Interviewer: The target is a DUF423-domain-containing protein from Fungi incertae sedis.

Target sequence: MDLSKVPAWRYGCILGASGVFLGAYGAHGLAKLVNNDAVKLANWRTAYQFQFFAALTLLAIGLGHEKLRRPQLASNLVLAGAIGFSGSIYALTLKPKLGRYIGPVTPLGGLSMAAGFLTMLL

Starting nanobody, numbered sequentially along the chain: QVQLQESGGGLVQPGGSLRLSCAASGRILLTLSGSWFRQAPGKEREFVATAYTLGGPLFYADSVQGRFTVSRDNAKNTVYLQMNSLKPEDTAVYYCAIFAVDSGGLLGLYWGQGTQVTVSS

Predicted structure:
């Protein structure tokens, strides 16, 4: 089986690689942009940490997808959750005015990730 | 039934400090976020600050950035707002909002009744 054709594996690779670049930006470019605001830097770190958690989970789903009852549902929930949780935090850190539109997205993203894990249990 | 109890409001001089508290009681399985909003006379309600549970991200309105600090005590299901360097423009009724999953598994947004903060010499 060619893992490069498994959707969850591809998403995991993309999130993992982009997480490295977003983490590197947080250590250098972001600090200057936000004038070393410790809260904004900590928020950014949380975002890429959870992006990595999702990336690893998606890789695991890709490896074990034939043993799961609902592998695509699990991967979609984890992926959508990570985009919602980590993506909203990145966006709010860079453009705080977006908060009026995407404030609820962050906690709903977290719930989507949780639901993705629970889907693999049942 | 989830109930919110706000406290800590009052009258303070410009440059002073206040600490607001918002304690949630009732059957909560999981608190997802705790937020503060405010409404000055004749104005629309505006966002002040939010603390998210997962990972601990904190967000603030531009007008309070650097002066206000939102925090949570998960053991007490309580959200705090530390307000420093208060200005007359901060005068408003402050509302706590909690986004949570109740004991029945339902998502809910719960609001407090509000506490008055007045900054005046």
């Amino acid at each position: 089986m060619d893992l490069s054709k498994v959707p969850a594996w591809r998403y995991g690779c993309i999130l993992g690689a982009s997480g490295v670049f977003l983490g590197a930006y947080g250590a250098h470019g972001l600090a200057k942009l936000v004038n070393n605001d410790a809260v904004k830097l900590a928020n950014w770190r949380t975002a890429y940490q959870f992006q990595f958690f999702a990336a690893l989970t998606l890789l695991a789903i890709g490896l074990g997808h034939e043993k799961l009852r609902r592998p695509q549902l699990a991967s979609n929930l984890v992926l959508a959750g990570a985009i919602g949780f980590s993506g909203s935090i990145y966006a709010l850190t860079l453009k705080p005015k977006l908060g009026r539109y995407i404030g609820p997205v962050t906690p709903l993203g977290g719930l989507s990730m949780a639901a993705g894990f629970l889907t693999m249990l049942l | 039934q989830v109930q919110l109890q706000e406290s800590g409001g009052g009258l303070v001089q410009p440059g002073g400090s206040l600490r607001l508290s918002c304690a949630a009681s009732g059957r909560i399985l999981l608190t997802l976020s705790g937020s503060w909003f405010r409404q000055a006379p004749g104005k629309e309600r505006e966002f002040v600050a939010t603390a998210y549970t997962l990972g601990g991200p904190l967000f603030y309105a531009d007008s309070v950035q650097g002066r206000f600090t939102v925090s949570r005590d998960n053991a007490k299901n309580t959200v705090y707002l530390q307000m420093n360097s208060l200005k007359p423009e901060d005068t408003a009724v402050y509302y706590c909002a909690i986004f949570a999953v109740d004991s029945g598994g339902l998502l809910g947004l719960y609001w407090g009744q509000g506490t008055q903060v007045t900054v005046s010499s």

Designer: All structures and binding effects discussed here are computed predictions, not measurements.

Interviewer: Can the G56N mutant out-bind the starting nanobody?

Designer: Yes, it is predicted to. Gly56, in the binder's CDR2 loop, has no lasting contact with the target, and the new asparagine only grazes target Asn43. So faint a contact explains little, though replacing a flexible glycine may steady the loop. This mutant becomes the working design.

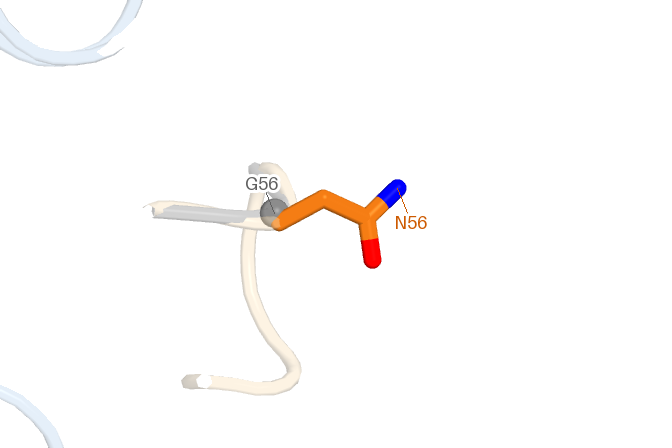
The G56N site, with no target residue near enough to draw; close-ups show old side chains in gray, new ones in orange and target residues in blue. Dashes in these pictures mark polar contacts in a single prediction; the discussion ignores those that don't recur across predictions.

Interviewer: With F59I in CDR2 and V101L in CDR3, is the mutant a weaker or stronger partner?

Designer: Stronger, the prediction suggests. Binder Phe59 lies against target Asn43, Ile89 and Leu92, while the smaller isoleucine keeps only Leu92. Binder position 101 makes no consistent contact as valine or leucine.

Elsewhere, the binder's framework joins in: Glu44 forms a salt bridge with target Arg100, and Phe47 rests on target Gly99 and Arg100. Binder Leu32 loses target Leu111. The nanobody may be settling slightly differently, but neither mutation can take the credit alone. Both carry forward.

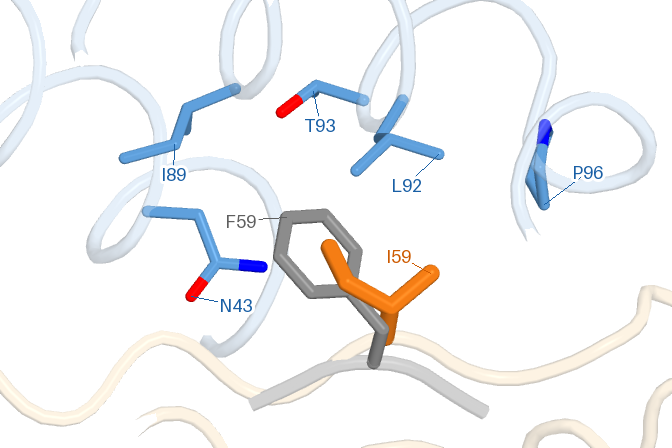
F59I with target Asn43, Ile89, Leu92, Thr93 and Pro96.

Interviewer: In the model, does L58N tighten or loosen the complex?

Designer: It loosens the modelled complex greatly. Binder Leu58, in CDR2, hydrogen-bonds to target Asn43 through its backbone. Asparagine has the same backbone, yet the mutant has no reliable placement on the target. I infer that the leucine side chain helps hold this stretch in position. Leu58 stays.

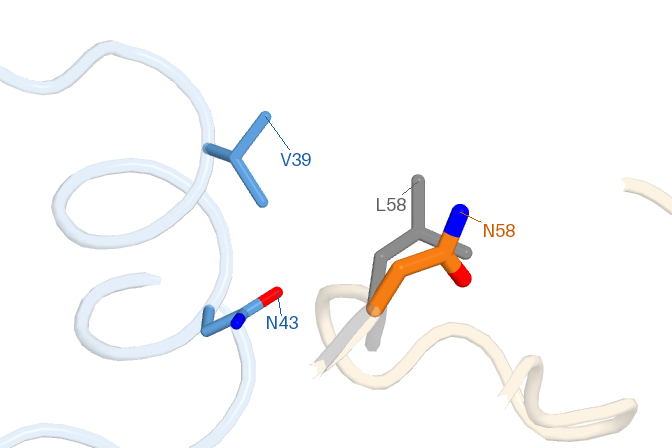
L58N laid onto the working design's pose, with target Val39 and Asn43.

Interviewer: Following G55A and L58Y, both in CDR2, how does the binder compare with the working design?

Designer: It is predicted to bind far worse. Binder Gly55 and Leu58 make backbone hydrogen bonds to target Thr46 and Asn43, respectively, and the mutant's pose is too uncertain to trace either. Alanine restricts backbone shapes that glycine allows, and tyrosine needs more room than leucine. Either could be responsible, and both are dropped.

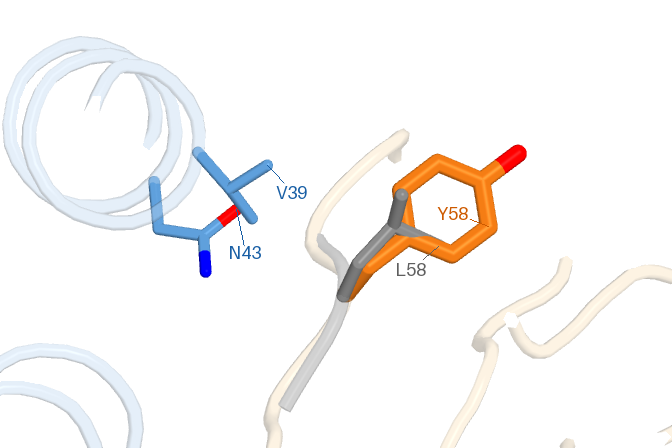
L58Y with target Val39 and Asn43.

Interviewer: Describe the change in predicted affinity from G55N together with L107E.

Designer: Predicted affinity falls steeply, and no dependable pose emerges. Asparagine adds a side chain where binder Gly55 brings its backbone up to target Thr46. In CDR3, glutamate puts a charge where binder Leu107 makes a hydrophobic contact with target Leu111. Both are plausible costs that this pair cannot separate, so neither mutation is kept.

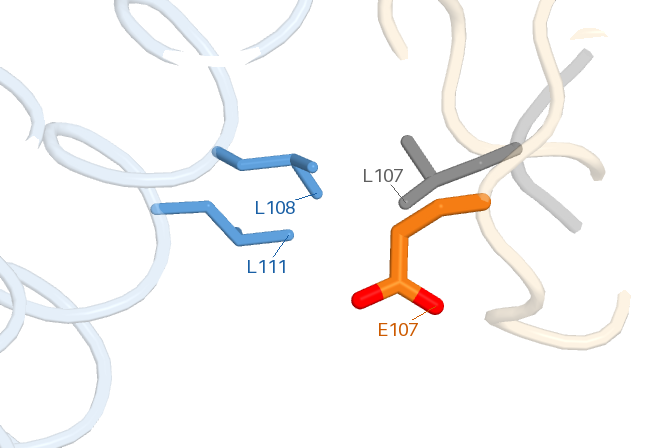
L107E with target Leu108 and Leu111.

Interviewer: Does Y52T reduce the binder's affinity?

Designer: Yes, it sharply reduces predicted affinity. Binder Tyr52, in CDR2, lies against target Leu92, Gly103, Thr106 and Pro107, and hydrogen-bonds to the Gly103 backbone. With threonine, the model cannot place the binder with confidence. Threonine has a hydroxyl too, but probably lacks the reach to cover that surface and make the bond.

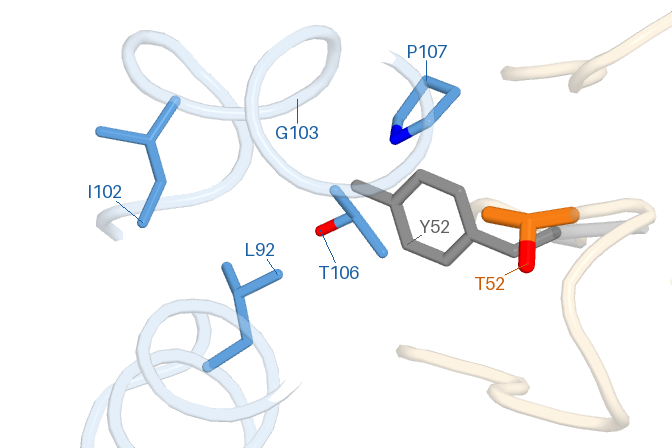
Y52T laid onto the working design's pose, with target Leu92, Ile102, Gly103, Thr106 and Pro107.

Interviewer: Can a mutant carrying L32F and I59L out-bind the working design?

Designer: No, it falls far short in the prediction. Binder Leu32, in CDR1, touches target Pro107, and binder Ile59 touches target Leu92. The mutant gives no trustworthy pose to compare. Both replacements are hydrophobic, so shape may be the issue, through the larger ring or the shifted branch. I cannot say which.

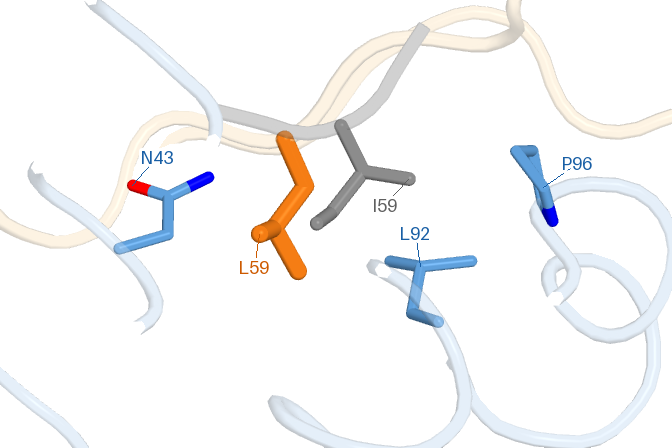
I59L with target Asn43, Leu92 and Pro96.

Interviewer: Is the L54Y mutant a weaker or stronger partner?

Designer: Much weaker, by prediction, and its placement is unresolved. Binder Leu54, in CDR2, nestles against target Phe50 and Phe85. An aromatic residue might seem a natural partner for those rings, but tyrosine is longer, stiffer and tipped with a polar hydroxyl. It probably fits that hydrophobic patch poorly.

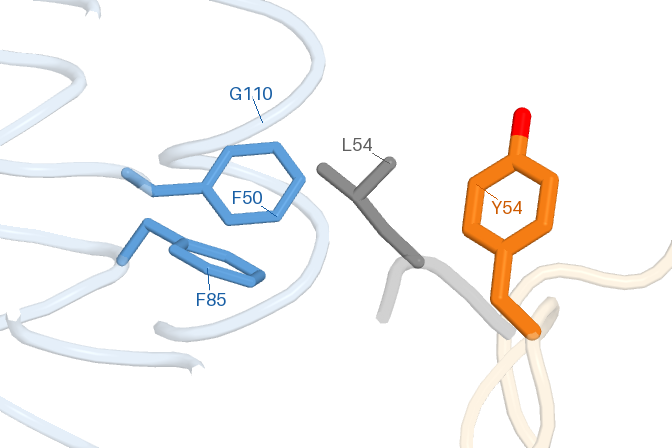
L54Y laid onto the working design's pose, with target Phe50, Phe85 and Gly110.

Interviewer: Do L54R and I59F together tighten or loosen the modelled complex?

Designer: They loosen it severely, leaving no credible pose. Arginine brings a charge to where binder Leu54 meets target Phe50 and Phe85. Phenylalanine replaces binder Ile59 beside target Leu92. Since the starting nanobody docks with Phe59, I suspect the arginine more, although the pair does not isolate it. The working design is unchanged.

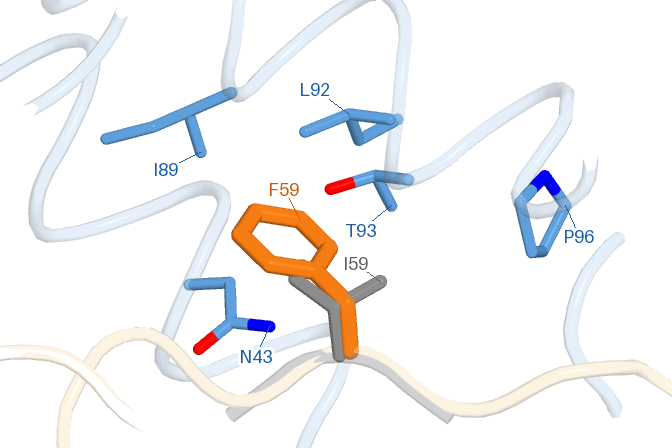
I59F with target Asn43, Ile89, Leu92, Thr93 and Pro96.

Interviewer: How does binding compare after P57D?

Designer: It is predicted to be much worse than the working design's. Binder Pro57, in CDR2, sits against target Ile89, whereas the aspartate mutant has no well-defined position. Proline both constrains the loop and offers a nonpolar surface. Aspartate gives up those properties and brings a charge near a hydrophobic side chain, which may explain the loss.

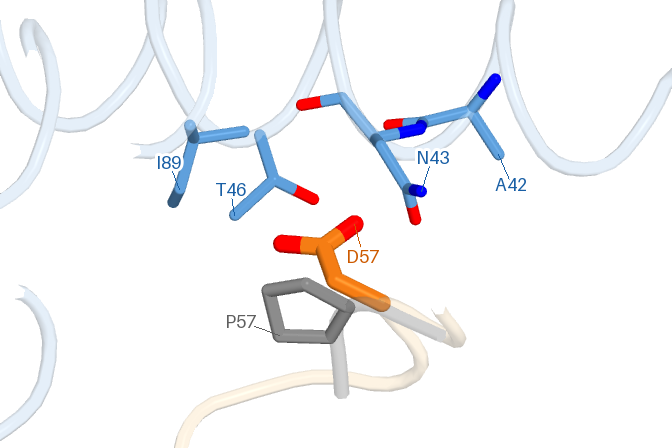
P57D laid onto the working design's pose, with target Ala42, Asn43, Thr46 and Ile89.

Interviewer: What happens to predicted affinity with Y52R?

Designer: It drops a long way, and the docking becomes unreliable. Arginine is long and can donate hydrogen bonds, so in principle it could reach the backbone of target Gly103. But it presumably cannot replace binder Tyr52's flat, uncharged ring against target Leu92, Thr106 and Pro107. Reach alone seems insufficient.

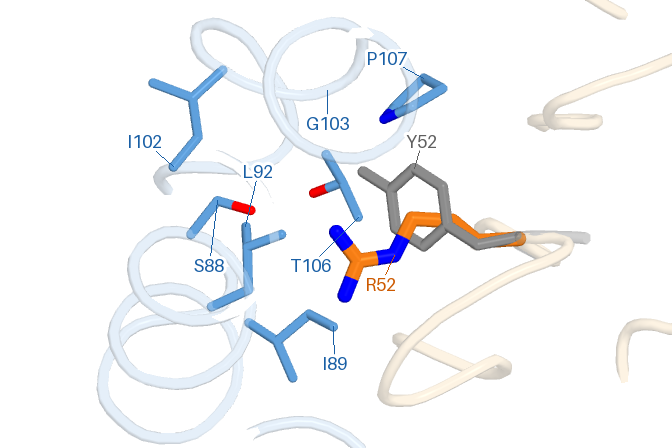
Y52R laid onto the working design's pose, with target Ser88, Ile89, Leu92, Ile102, Gly103, Thr106 and Pro107.

Interviewer: Does L58F reduce affinity?

Designer: Yes, the predicted reduction is large. Binder Phe58 keeps leucine's backbone hydrogen bond to target Asn43, and binder Leu32 and Pro57 gain contacts with target Leu111 and Asn43, respectively. However, binder Tyr52 loses its packing against target Leu92 and Gly103. The ring may shift the loop at Tyr52's expense. Taken with L58N, this suggests that position 58 needs leucine's shape as well as its hydrophobicity.

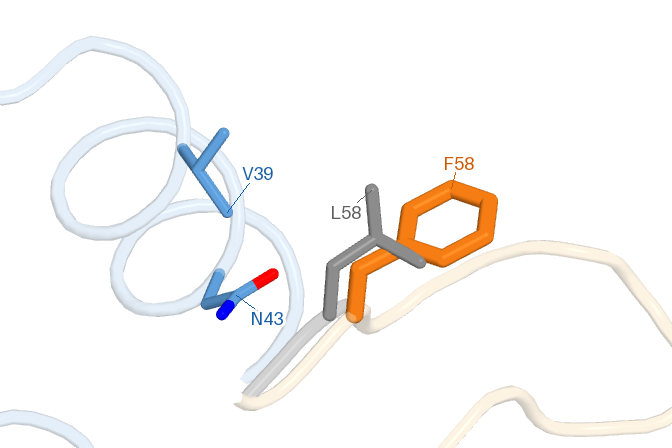
L58F with target Val39 and Asn43.

Interviewer: Can Y52D out-bind the working design?

Designer: No, its predicted binding is far poorer, with no convincing pose. Aspartate is too short to cover the surface binder Tyr52 spans from target Leu92 to Pro107. Its charged carboxylate also cannot donate a hydrogen bond to the backbone of target Gly103, as the tyrosine hydroxyl can. Both shortcomings probably matter.

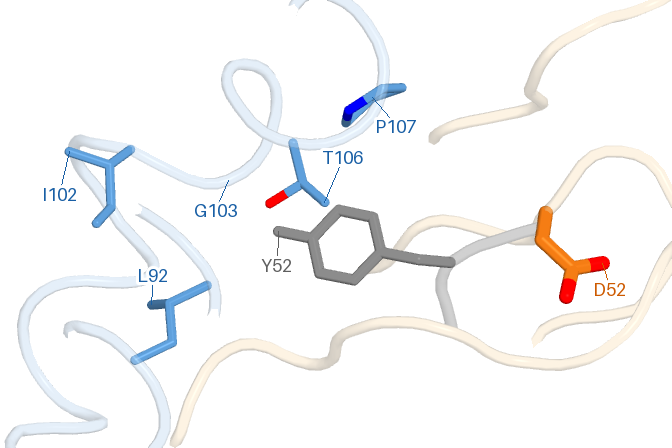
Y52D with target Leu92, Ile102, Gly103, Thr106 and Pro107.

Interviewer: Do Y52M and L54M make a weaker or stronger partner?

Designer: Weaker, according to the model. Binder Met52 keeps only target Thr106, losing tyrosine's other packing and its hydrogen bond. Binder Met54 keeps target Phe85 and adds Pro107 and Gly110, but lets go of Phe50. Binder Leu32 also regains target Leu111.

The decline is milder than with the polar or charged replacements for Tyr52, perhaps because methionine retains some hydrophobic packing. The second mutation clouds that comparison, and neither is kept.

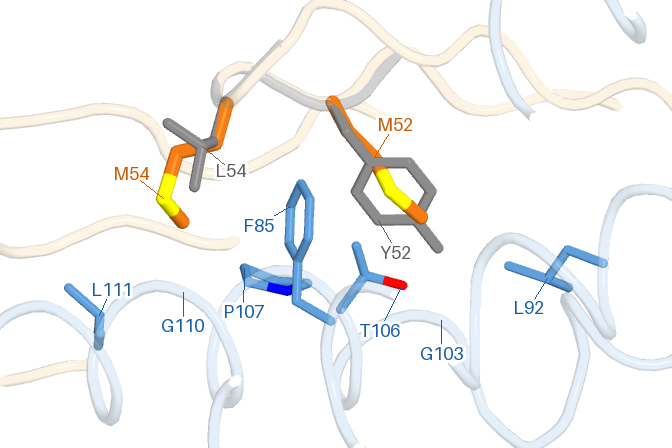
Y52M and L54M with target Phe85, Leu92, Gly103, Thr106, Pro107, Gly110 and Leu111.

Interviewer: Does L54I tighten or loosen the complex?

Designer: It tightens the modelled complex. Binder Ile54 preserves leucine's contacts with target Phe50 and Phe85 and adds Gly110. Isoleucine is the same size but branches closer to the backbone, which may let it fill the space beside that glycine without giving up either ring. L54I joins the working design.

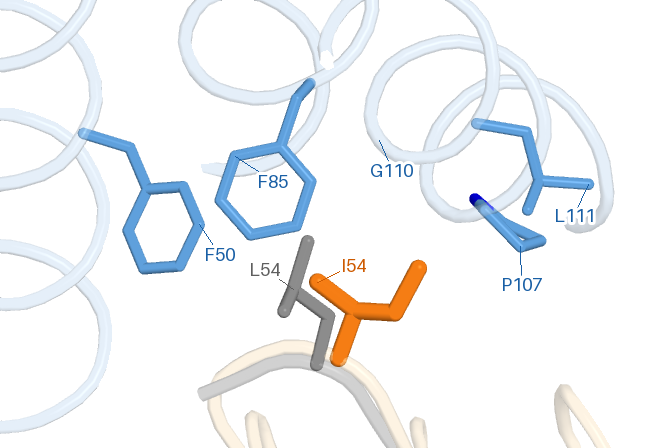
L54I with target Phe50, Phe85, Pro107, Gly110 and Leu111.

Interviewer: Following I54L and P57T, how does the binder compare?

Designer: Its predicted binding is far worse. Returning binder position 54 to leucine keeps target Phe50 and Phe85 but loses Gly110. Binder Thr57 keeps proline's contact with target Ile89 and adds Asn43. The reversal undoes a known gain, but the size of the drop suggests that threonine costs something too, possibly proline's rigidity. Both mutations are discarded.

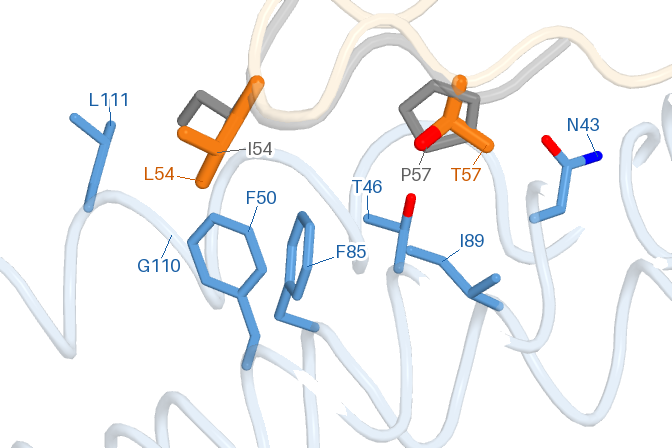
I54L and P57T with target Asn43, Thr46, Phe50, Phe85, Ile89, Gly110 and Leu111.

Interviewer: Describe the change in predicted affinity from I54F and P57L.

Designer: Predicted affinity falls. Binder Phe54 keeps target Phe85 and Gly110 and adds Pro107 and Leu111, but loses Phe50. Binder Leu57 extends beyond target Ile89 to Asn43, Thr46 and Phe85, and binder Phe47 picks up target Pro96. Broader contact evidently does not ensure a better fit. Losing Phe50 or the proline's constraint could be responsible, and neither mutation is retained.

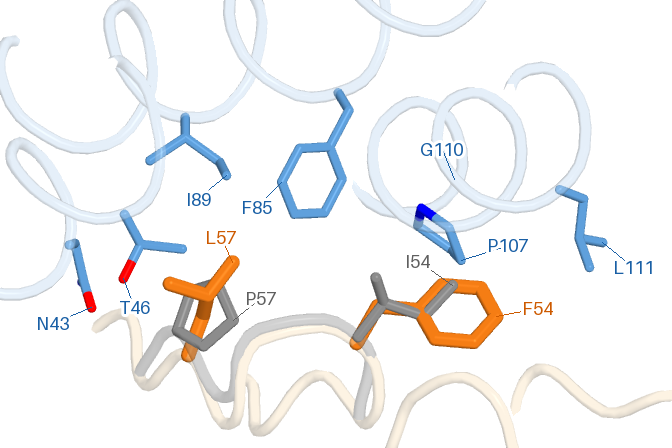
I54F and P57L with target Asn43, Thr46, Phe85, Ile89, Pro107, Gly110 and Leu111.

Interviewer: Which design is best overall?

Designer: The one carrying L54I, G56N, F59I and V101L. It has a confidently modelled interface and is predicted to bind far better than the starting nanobody.

Final sequence: QVQLQESGGGLVQPGGSLRLSCAASGRILLTLSGSWFRQAPGKEREFVATAYTIGNPLIYADSVQGRFTVSRDNAKNTVYLQMNSLKPEDTAVYYCAIFALDSGGLLGLYWGQGTQVTVSS

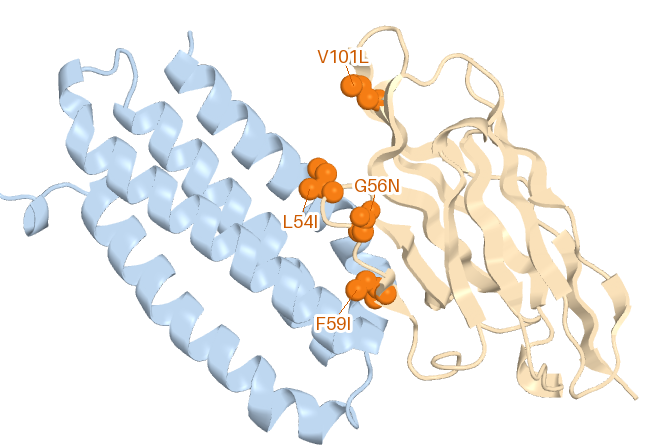
The whole final complex, with the target in pale blue, the binder in pale orange and side chains that differ from the start as orange spheres.

Interviewer: What does this target want from a binder?

Designer: The predictions favor a closely fitted CDR2 against a largely helical, hydrophobic surface. On the binder, that means tyrosine at 52, to cover target Leu92, Thr106 and Pro107 and hydrogen-bond to the Gly103 backbone. It means a compact, branched hydrophobe at 54, preferably isoleucine, against target Phe50, Phe85 and Gly110. Proline at 57 meets target Ile89, and leucine at 58 bonds through its backbone to target Asn43. Asparagine is favored over glycine at 56. Gly55 and Ile59, the latter against target Leu92 and Pro96, look worth keeping, though the evidence comes only from paired mutations.

Around that core, binder Leu32, Phe99 and Leu107 supply hydrophobic cover for the patch formed by target Pro107, Leu108 and Leu111, and binder Phe47 rests on target Gly99 and Arg100. Polar framework residues complete the modelled interface: binder Glu44 and Asp62 form salt bridges with target Arg100 and Lys40, respectively, and binder Gln65 hydrogen-bonds to target Asp37.

The predictions argue against charges in the hydrophobic core, aromatic rings at binder positions 54 and 58, and giving up Tyr52 or Pro57 for extra contacts elsewhere.